# Reading a nanobody's interface with RelE

A tryptophan on a strand near the N-terminus marks this site on RelE, the mRNA-degrading endonuclease of a Nocardiopsaceae RelBE toxin-antitoxin system. Our binder is a 124-residue nanobody whose CDR3 loop lies along that strand and reaches the neighboring helices.

Target sequence: MTIRSVLWTPEAQAVAQKLPRNLRKQVRESLAALATGPIPPDNASPDMGVPDAYHVITSERTMIVGVYENEVRVWVIRVNT

Starting nanobody: QVKLEESGGGSVQTGGSLRLTCAASGRTSSIKSVGWFRQAPGKEREFVSGIIGLRGLTGYADSVKGRFTISRDNAKNTVDLQMNSLKPEDTAIYYCAAATRNDLSPFPEDYDYWGQGTQVTVSS

The two are predicted to dock like this:
Amino acid sequence: MTIRSVLWTPEAQAVAQKLPRNLRKQVRESLAALATGPIPPDNASPDMGVPDAYHVITSERTMIVGVYENEVRVWVIRVNT
Amino acid sequence: QVKLEESGGGSVQTGGSLRLTCAASGRTSSIKSVGWFRQAPGKEREFVSGIIGLRGLTGYADSVKGRFTISRDNAKNTVDLQMNSLKPEDTAIYYCAAATRNDLSPFPEDYDYWGQGTQVTVSS
């Protein structure tokens, strides 16, 4: 079993830095699951146009990630209103 | 065990430059990423910049992008943060942090080793 690397775009990092404590916990938990879990991931919806891209959605925020054999890439975090 | 030591802090006027160095010692083969965080009075520790070990990928907070440059010196086993065009808002204690996971996380909770910090003060 391989534990995947997690990489972040500057835009996603900026949003992550400003998250309130409860959303930080959610994001960290989701990424831990993606780093060690199956492909396709159990906690995400596949993107219709981009291979290996997934949407990780809760009522509070959406993450757009790429999930590959050896890495997870966090492309976007949007906080919902 | 891994030990991190920061150096290069000090006082400078607005527009000045400083170069911070993080030196790692001990069982450093386990380190996968190094980050710089800072903490201003009354604020939480925030991500400034980071670098993933062997891959050399870098990341920057929006507030420092274009002004700060992180680099690694393999010969010295150090990670440097070159800080240019400094502003009073950059005043903080700067911490070096290292993680054993390949994650350039902006979350302090994901870093396993921390230096003791070095003060940077930028005056008007």

Every structure and outcome here comes from computation, not experiment. Residues are numbered sequentially along each chain, without an antibody scheme, so the target's tryptophan is W8. Each mutant changes the nanobody and is compared with the incumbent, the best design so far. Only a mutation that improves on the incumbent is carried forward.

## CDR3 and the CDR2 flank

Can you tell me whether E109→W, in CDR3, damages the interface?

Result: Yes, binding is predicted to suffer. E109 forms a salt bridge with the target's R24 and lies against its R28. The mutant cannot be placed reliably, plausibly because tryptophan offers these arginines bulk without a negative charge.

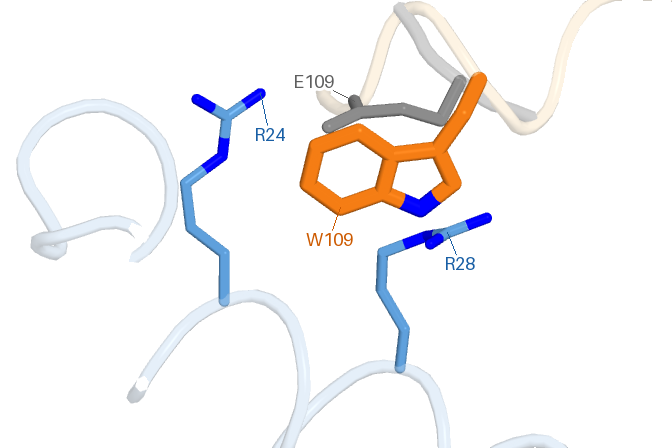
E109→W overlaid on the incumbent's pose, with the old side chain gray, the new one orange and the target's R24 and R28 blue. Each close-up shows one of several predicted models, with close polar atoms joined by dashes; the description keeps to bonds found in a majority of the models.

Suppose we try L104→R in CDR3. Is it worth it?

Result: Not for binding; little change is expected. L104 makes a backbone-to-backbone hydrogen bond with the target's V6. Arginine instead bonds to the target's backbone at W8, apparently an even trade.

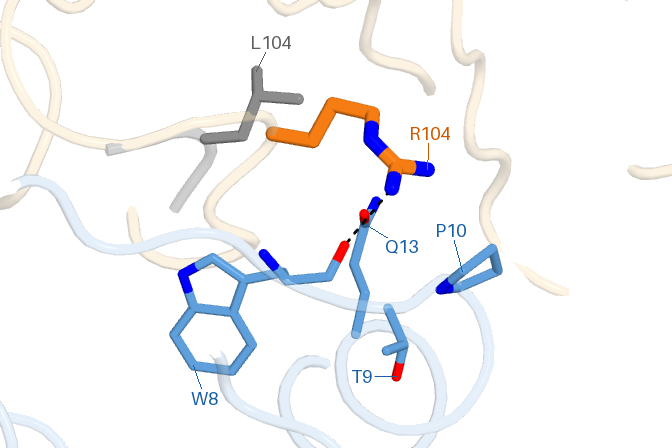
L104→R beside the target's W8, T9, P10 and Q13.

Could P106→Q give CDR3 a tighter hold?

Result: No, the modelled hold is looser. P106 rests on the target's W8, while the glutamine mutant has an uncertain position. Proline both stiffens a loop and fits well against aromatic rings, and either property may be missed.

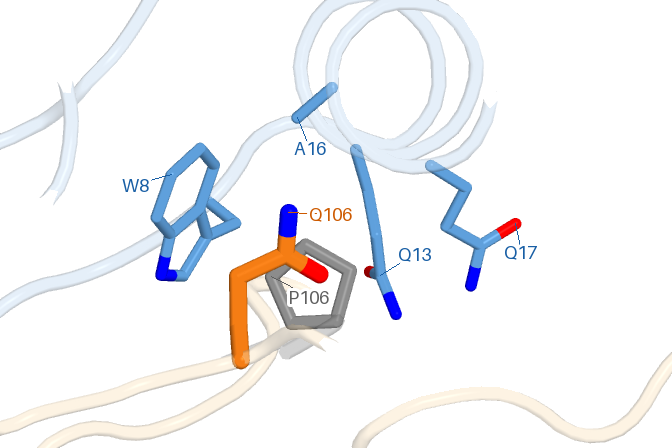
P106→Q with the target's W8, Q13, A16 and Q17.

True or false: R55→Y, in CDR2, costs some binding?

Result: False; predicted binding is retained. R55 forms a salt bridge with the target's E71, and tyrosine finds no lasting partner. This charge pair seems dispensable, as salt bridges competing with water often are.

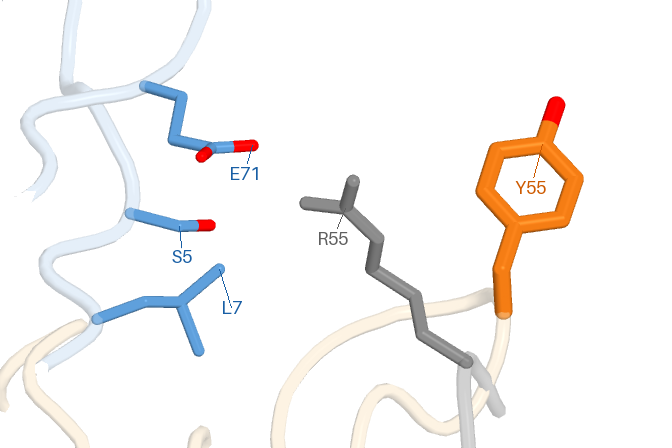
R55→Y near the target's S5, L7 and E71.

## CDR3 between the strand and the helices

Does E109→D harm the interface?

Result: Yes, weaker binding is predicted, with no dependable placement of the nanobody. Aspartate keeps the charge but is one carbon shorter. We can infer that pairing with the target's R24 takes reach as well as charge.

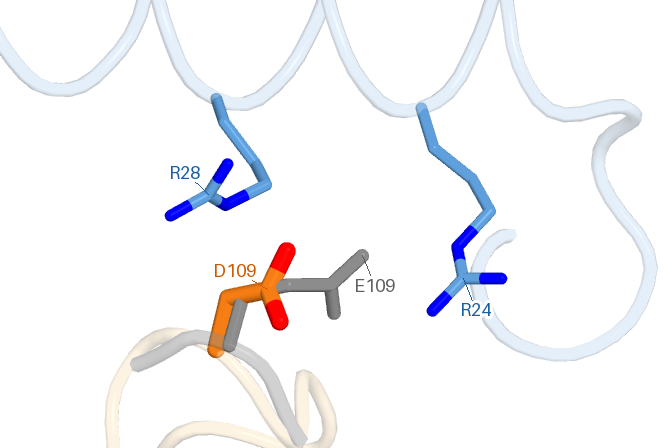
E109→D overlaid on the incumbent's pose, by the target's R24 and R28.

Consider N102→M. Is it worth making?

Result: Probably, yes. A large gain in binding is predicted, and this mutant becomes the incumbent. Asparagine touches the target's S5 and hydrogen-bonds to it. Methionine gives up that bond but lies against both I3 and S5 of the target, keeping the backbone bond to its V6. Covering the hydrophobic isoleucine likely outweighs the lost polar contact.

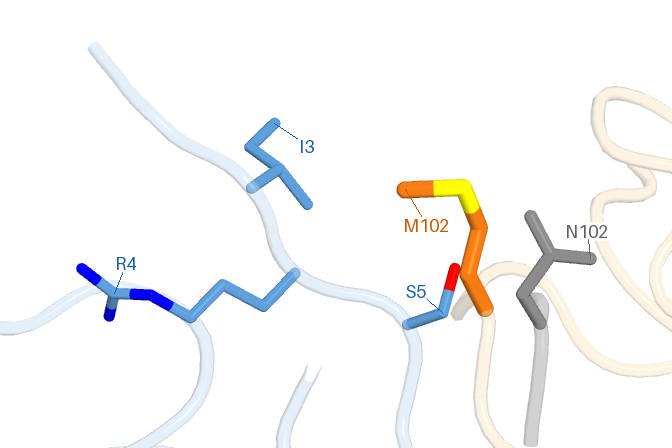
N102→M alongside the target's I3, R4 and S5.

Might F107→L tighten the nanobody's grip?

Result: No, the computed grip is far looser. F107 nestles among the target's W8, A16, R24, V27 and R28, whereas the mutant has no convincing pose. Leucine is also hydrophobic, but probably cannot fill this pocket as a broad, flat ring does.

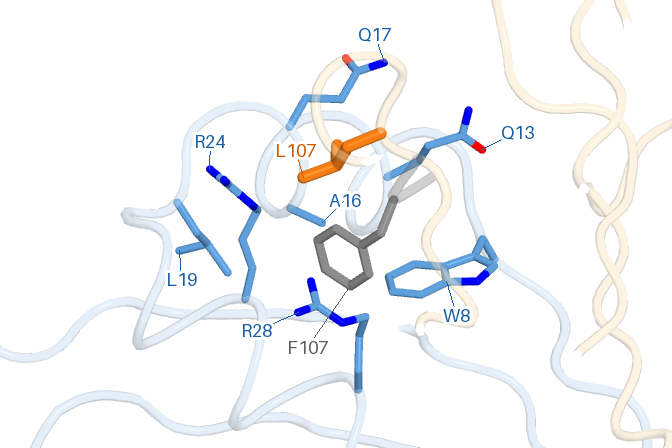
F107→L among target residues including W8, A16, R24 and R28.

True or false: E109→M sacrifices some binding?

Result: True, and the predicted loss is large. In this incumbent, E109 pairs with the target's R24, touches its R28 and makes a backbone hydrogen bond there too. With methionine, the complex is poorly defined. Length without charge appears insufficient.

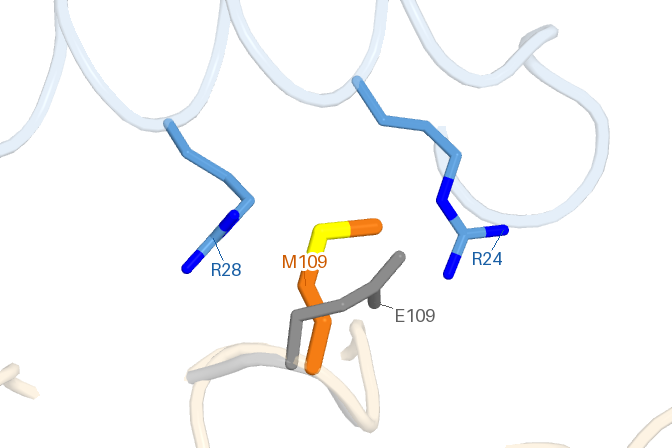
E109→M overlaid on the incumbent's pose, with the target's R24 and R28.

Would you say R101→P damages the interface?

Result: Yes, binding is expected to suffer badly. R101 only grazes the target's A32, so its contacts do not explain why the mutant lacks a reliable pose. Proline may distort the backbone leading into the nanobody's M102.

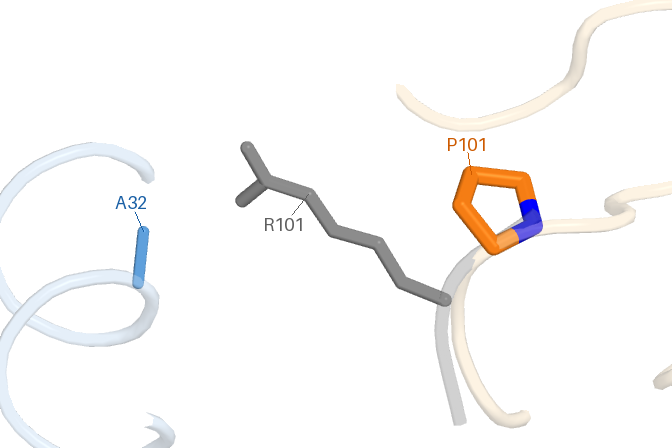
R101→P near the target's A32.

Is there anything to gain from L104→F?

Result: Probably not; binding is predicted to fall sharply. L104 now leans on the target's L7 as well as bonding to the backbone of its V6. No trustworthy arrangement emerges with phenylalanine. Since flexible arginine is tolerated in the starting design, the rigid ring may be the difficulty.

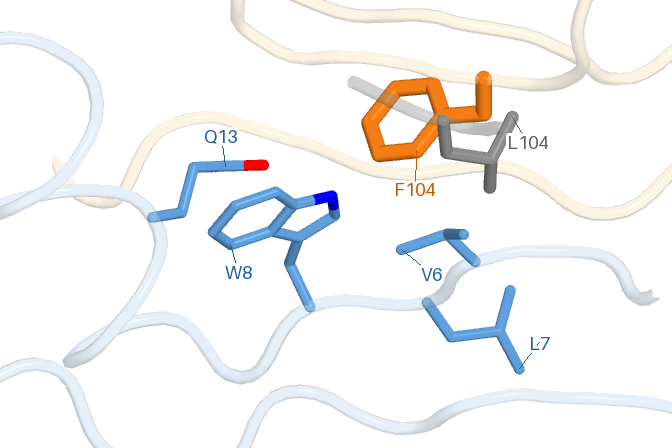
L104→F beside the target's V6, L7, W8 and Q13.

## The margins of CDR3

Could P108→R strengthen the hold?

Result: No, the modelled hold stays similar. P108 just brushes the target's R24, and arginine makes no consistent contact. This position seems to contribute little, even though it sits between the nanobody's F107 and E109.

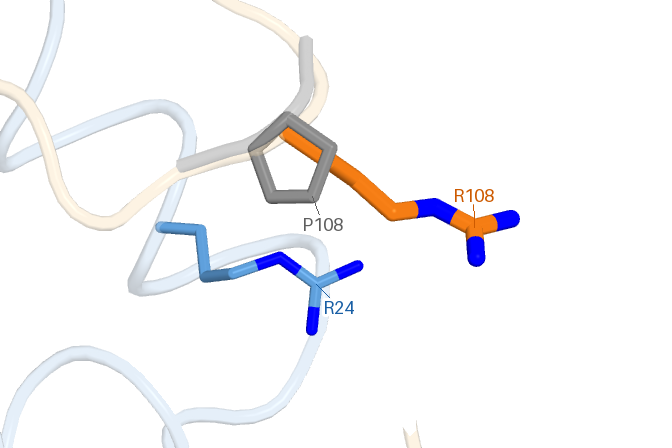
P108→R next to the target's R24.

True or false: D112→A loses binding?

Result: False; it gains predicted binding and joins M102 in the incumbent. Neither side chain steadily touches the target, so contacts do not explain the gain. An indirect effect on loop shape or charge is possible.

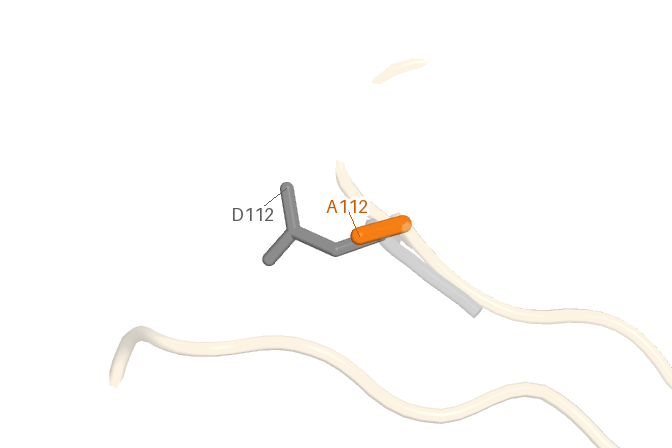
D112→A, with no target residue close enough to draw.

Does the interface suffer with R101→D?

Result: Yes, computed binding is much weaker. Arginine's only contact is a glancing one with the target's A32, yet the aspartate mutant cannot be positioned with confidence. Perhaps another acid disturbs a loop that already carries several.

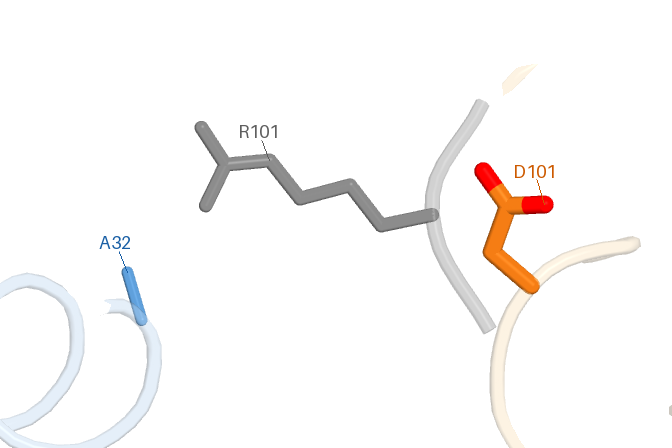
R101→D with the target's A32.

## CDR3 along the tryptophan's strand

How about P106→L: is it worthwhile?

Result: Probably not; a steep fall in binding is predicted. P106 now fits against the target's W8, Q13 and Q17, and leucine leaves the pose unresolved. With both polar and hydrophobic replacements faring worse, proline's compact ring or backbone restraint likely matters.

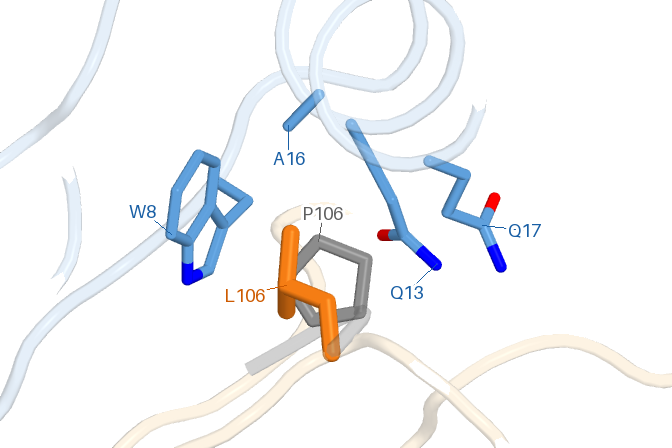
P106→L among the target's W8, Q13, A16 and Q17.

Could M102→S make the nanobody hold on more tightly?

Result: No, a looser hold is predicted. Serine keeps the contact with the target's S5 and the backbone bond to its V6, but no longer reaches its I3. The nanobody's R55 also loses a hydrogen bond to that isoleucine's backbone. This supports the idea that methionine helps by covering I3.

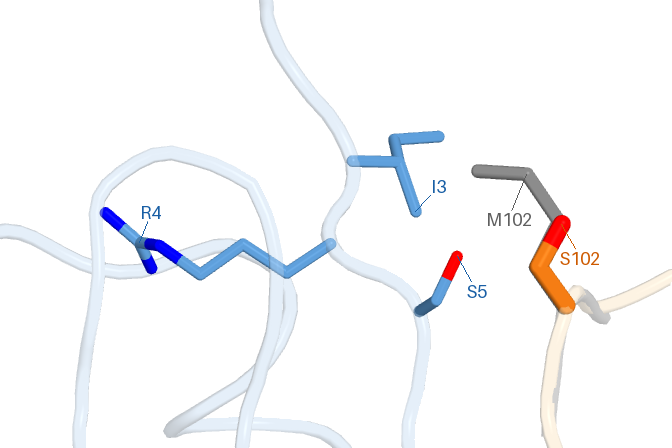
M102→S alongside the target's I3, R4 and S5.

True or false: S105→W comes at a cost to binding?

Result: True, a heavy loss is predicted. S105 makes only light contact with the target's W8, and the mutant has no well-defined placement. Light contact need not mean spare room: tryptophan probably crowds this stretch.

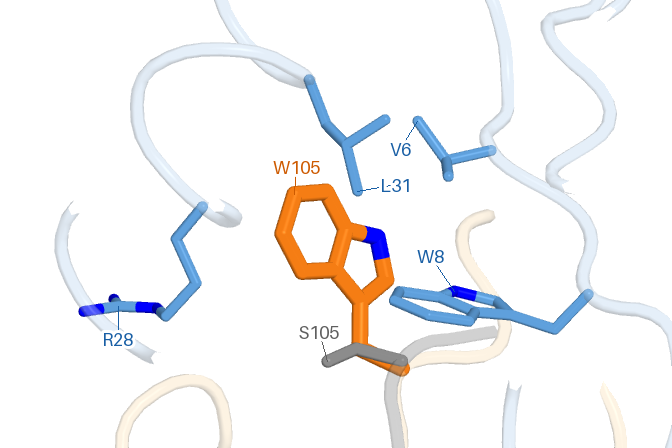
S105→W with the target's V6, W8, R28 and L31.

## CDR3 facing the arginine-bearing helix

Can you tell whether D110→T hurts the interface?

Result: It does not; binding is predicted to benefit, and the mutation is carried forward. D110 lies against the target's R28 and forms a salt bridge with it, while threonine hardly touches it. Meanwhile, the nanobody's F107 gains contact with the target's L19. Releasing the bridge may let that ring seat better.

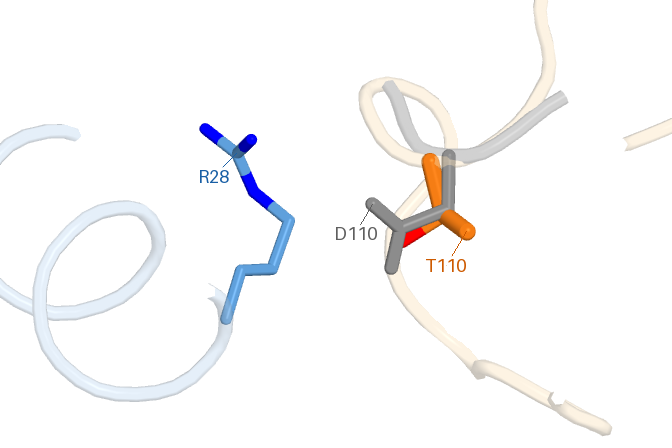
D110→T beside the target's R28.

Now take R101→L. Is it worth a change?

Result: Not for binding, which is expected to stay about level. The faint contact with the target's A32 disappears. Positive charge thus seems unnecessary here, suggesting that proline and aspartate bring problems of their own.

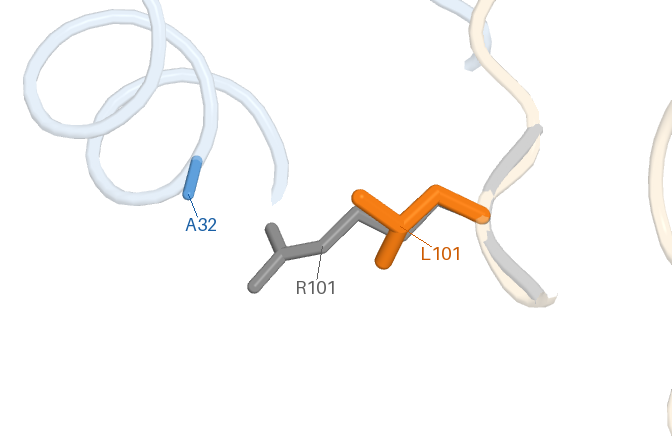
R101→L near the target's A32.

Could F107→D give a firmer grip?

Result: No, the predicted grip is far weaker. F107 contacts the target's W8, A16, L19, R24, V27 and R28, and the mutant yields no credible pose. Despite the arginines, this pocket appears to call for a large nonpolar surface, and burying a charge is costly.

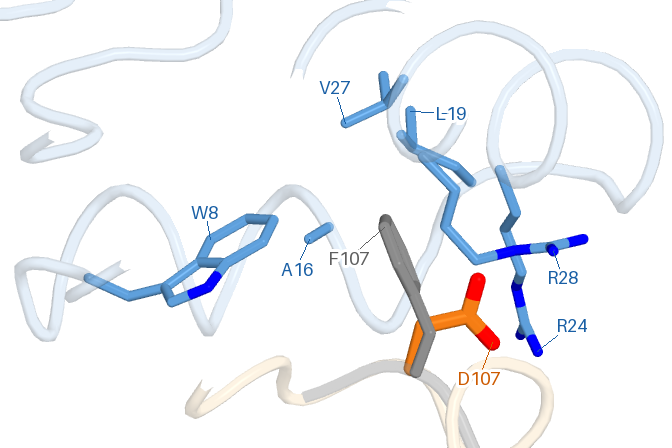
F107→D overlaid on the incumbent's pose, among the target's W8, A16, L19, R24, V27 and R28.

## The whole interface

The best design is N102→M + D110→T + D112→A. It is predicted to bind far better than the start, and its interface is modelled with confidence.

Final sequence: QVKLEESGGGSVQTGGSLRLTCAASGRTSSIKSVGWFRQAPGKEREFVSGIIGLRGLTGYADSVKGRFTISRDNAKNTVDLQMNSLKPEDTAIYYCAAATRMDLSPFPETYAYWGQGTQVTVSS

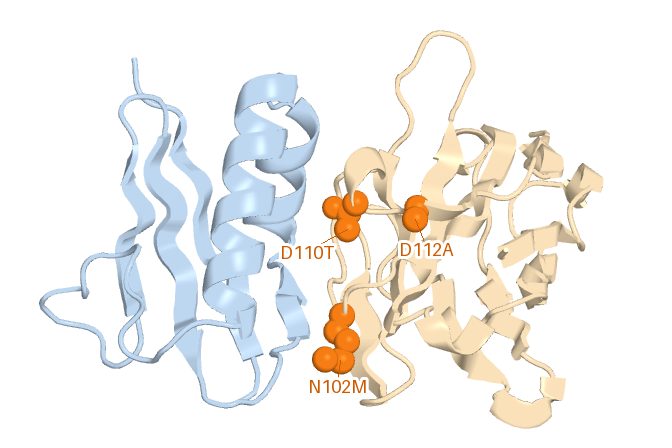
The final complex, with the target pale blue, the nanobody pale orange and the side chains changed from the start as orange spheres.

So what does this target want from a binder? The predictions favor a CDR3 that follows the target's strand: M102 and L104 bond to the backbone of the target's V6, and D103 hydrogen-bonds to its W8. CDR2 and the framework add support, including the nanobody's L57 against the target's L7 and its F47 against the target's Q13.

Among the side chains tried, the predictions favor a long hydrophobic methionine at 102 to reach the target's I3, proline at 106 against its W8, phenylalanine at 107 in the adjoining pocket, and glutamate at 109 to pair with its R24. They prefer threonine at 110 and alanine at 112 to aspartate, so a salt bridge is not automatically worth keeping.

They advise against shortening or neutralizing the nanobody's E109, replacing its P106 or F107, putting bulky rings at 104 or 105, and placing proline or aspartate at 101.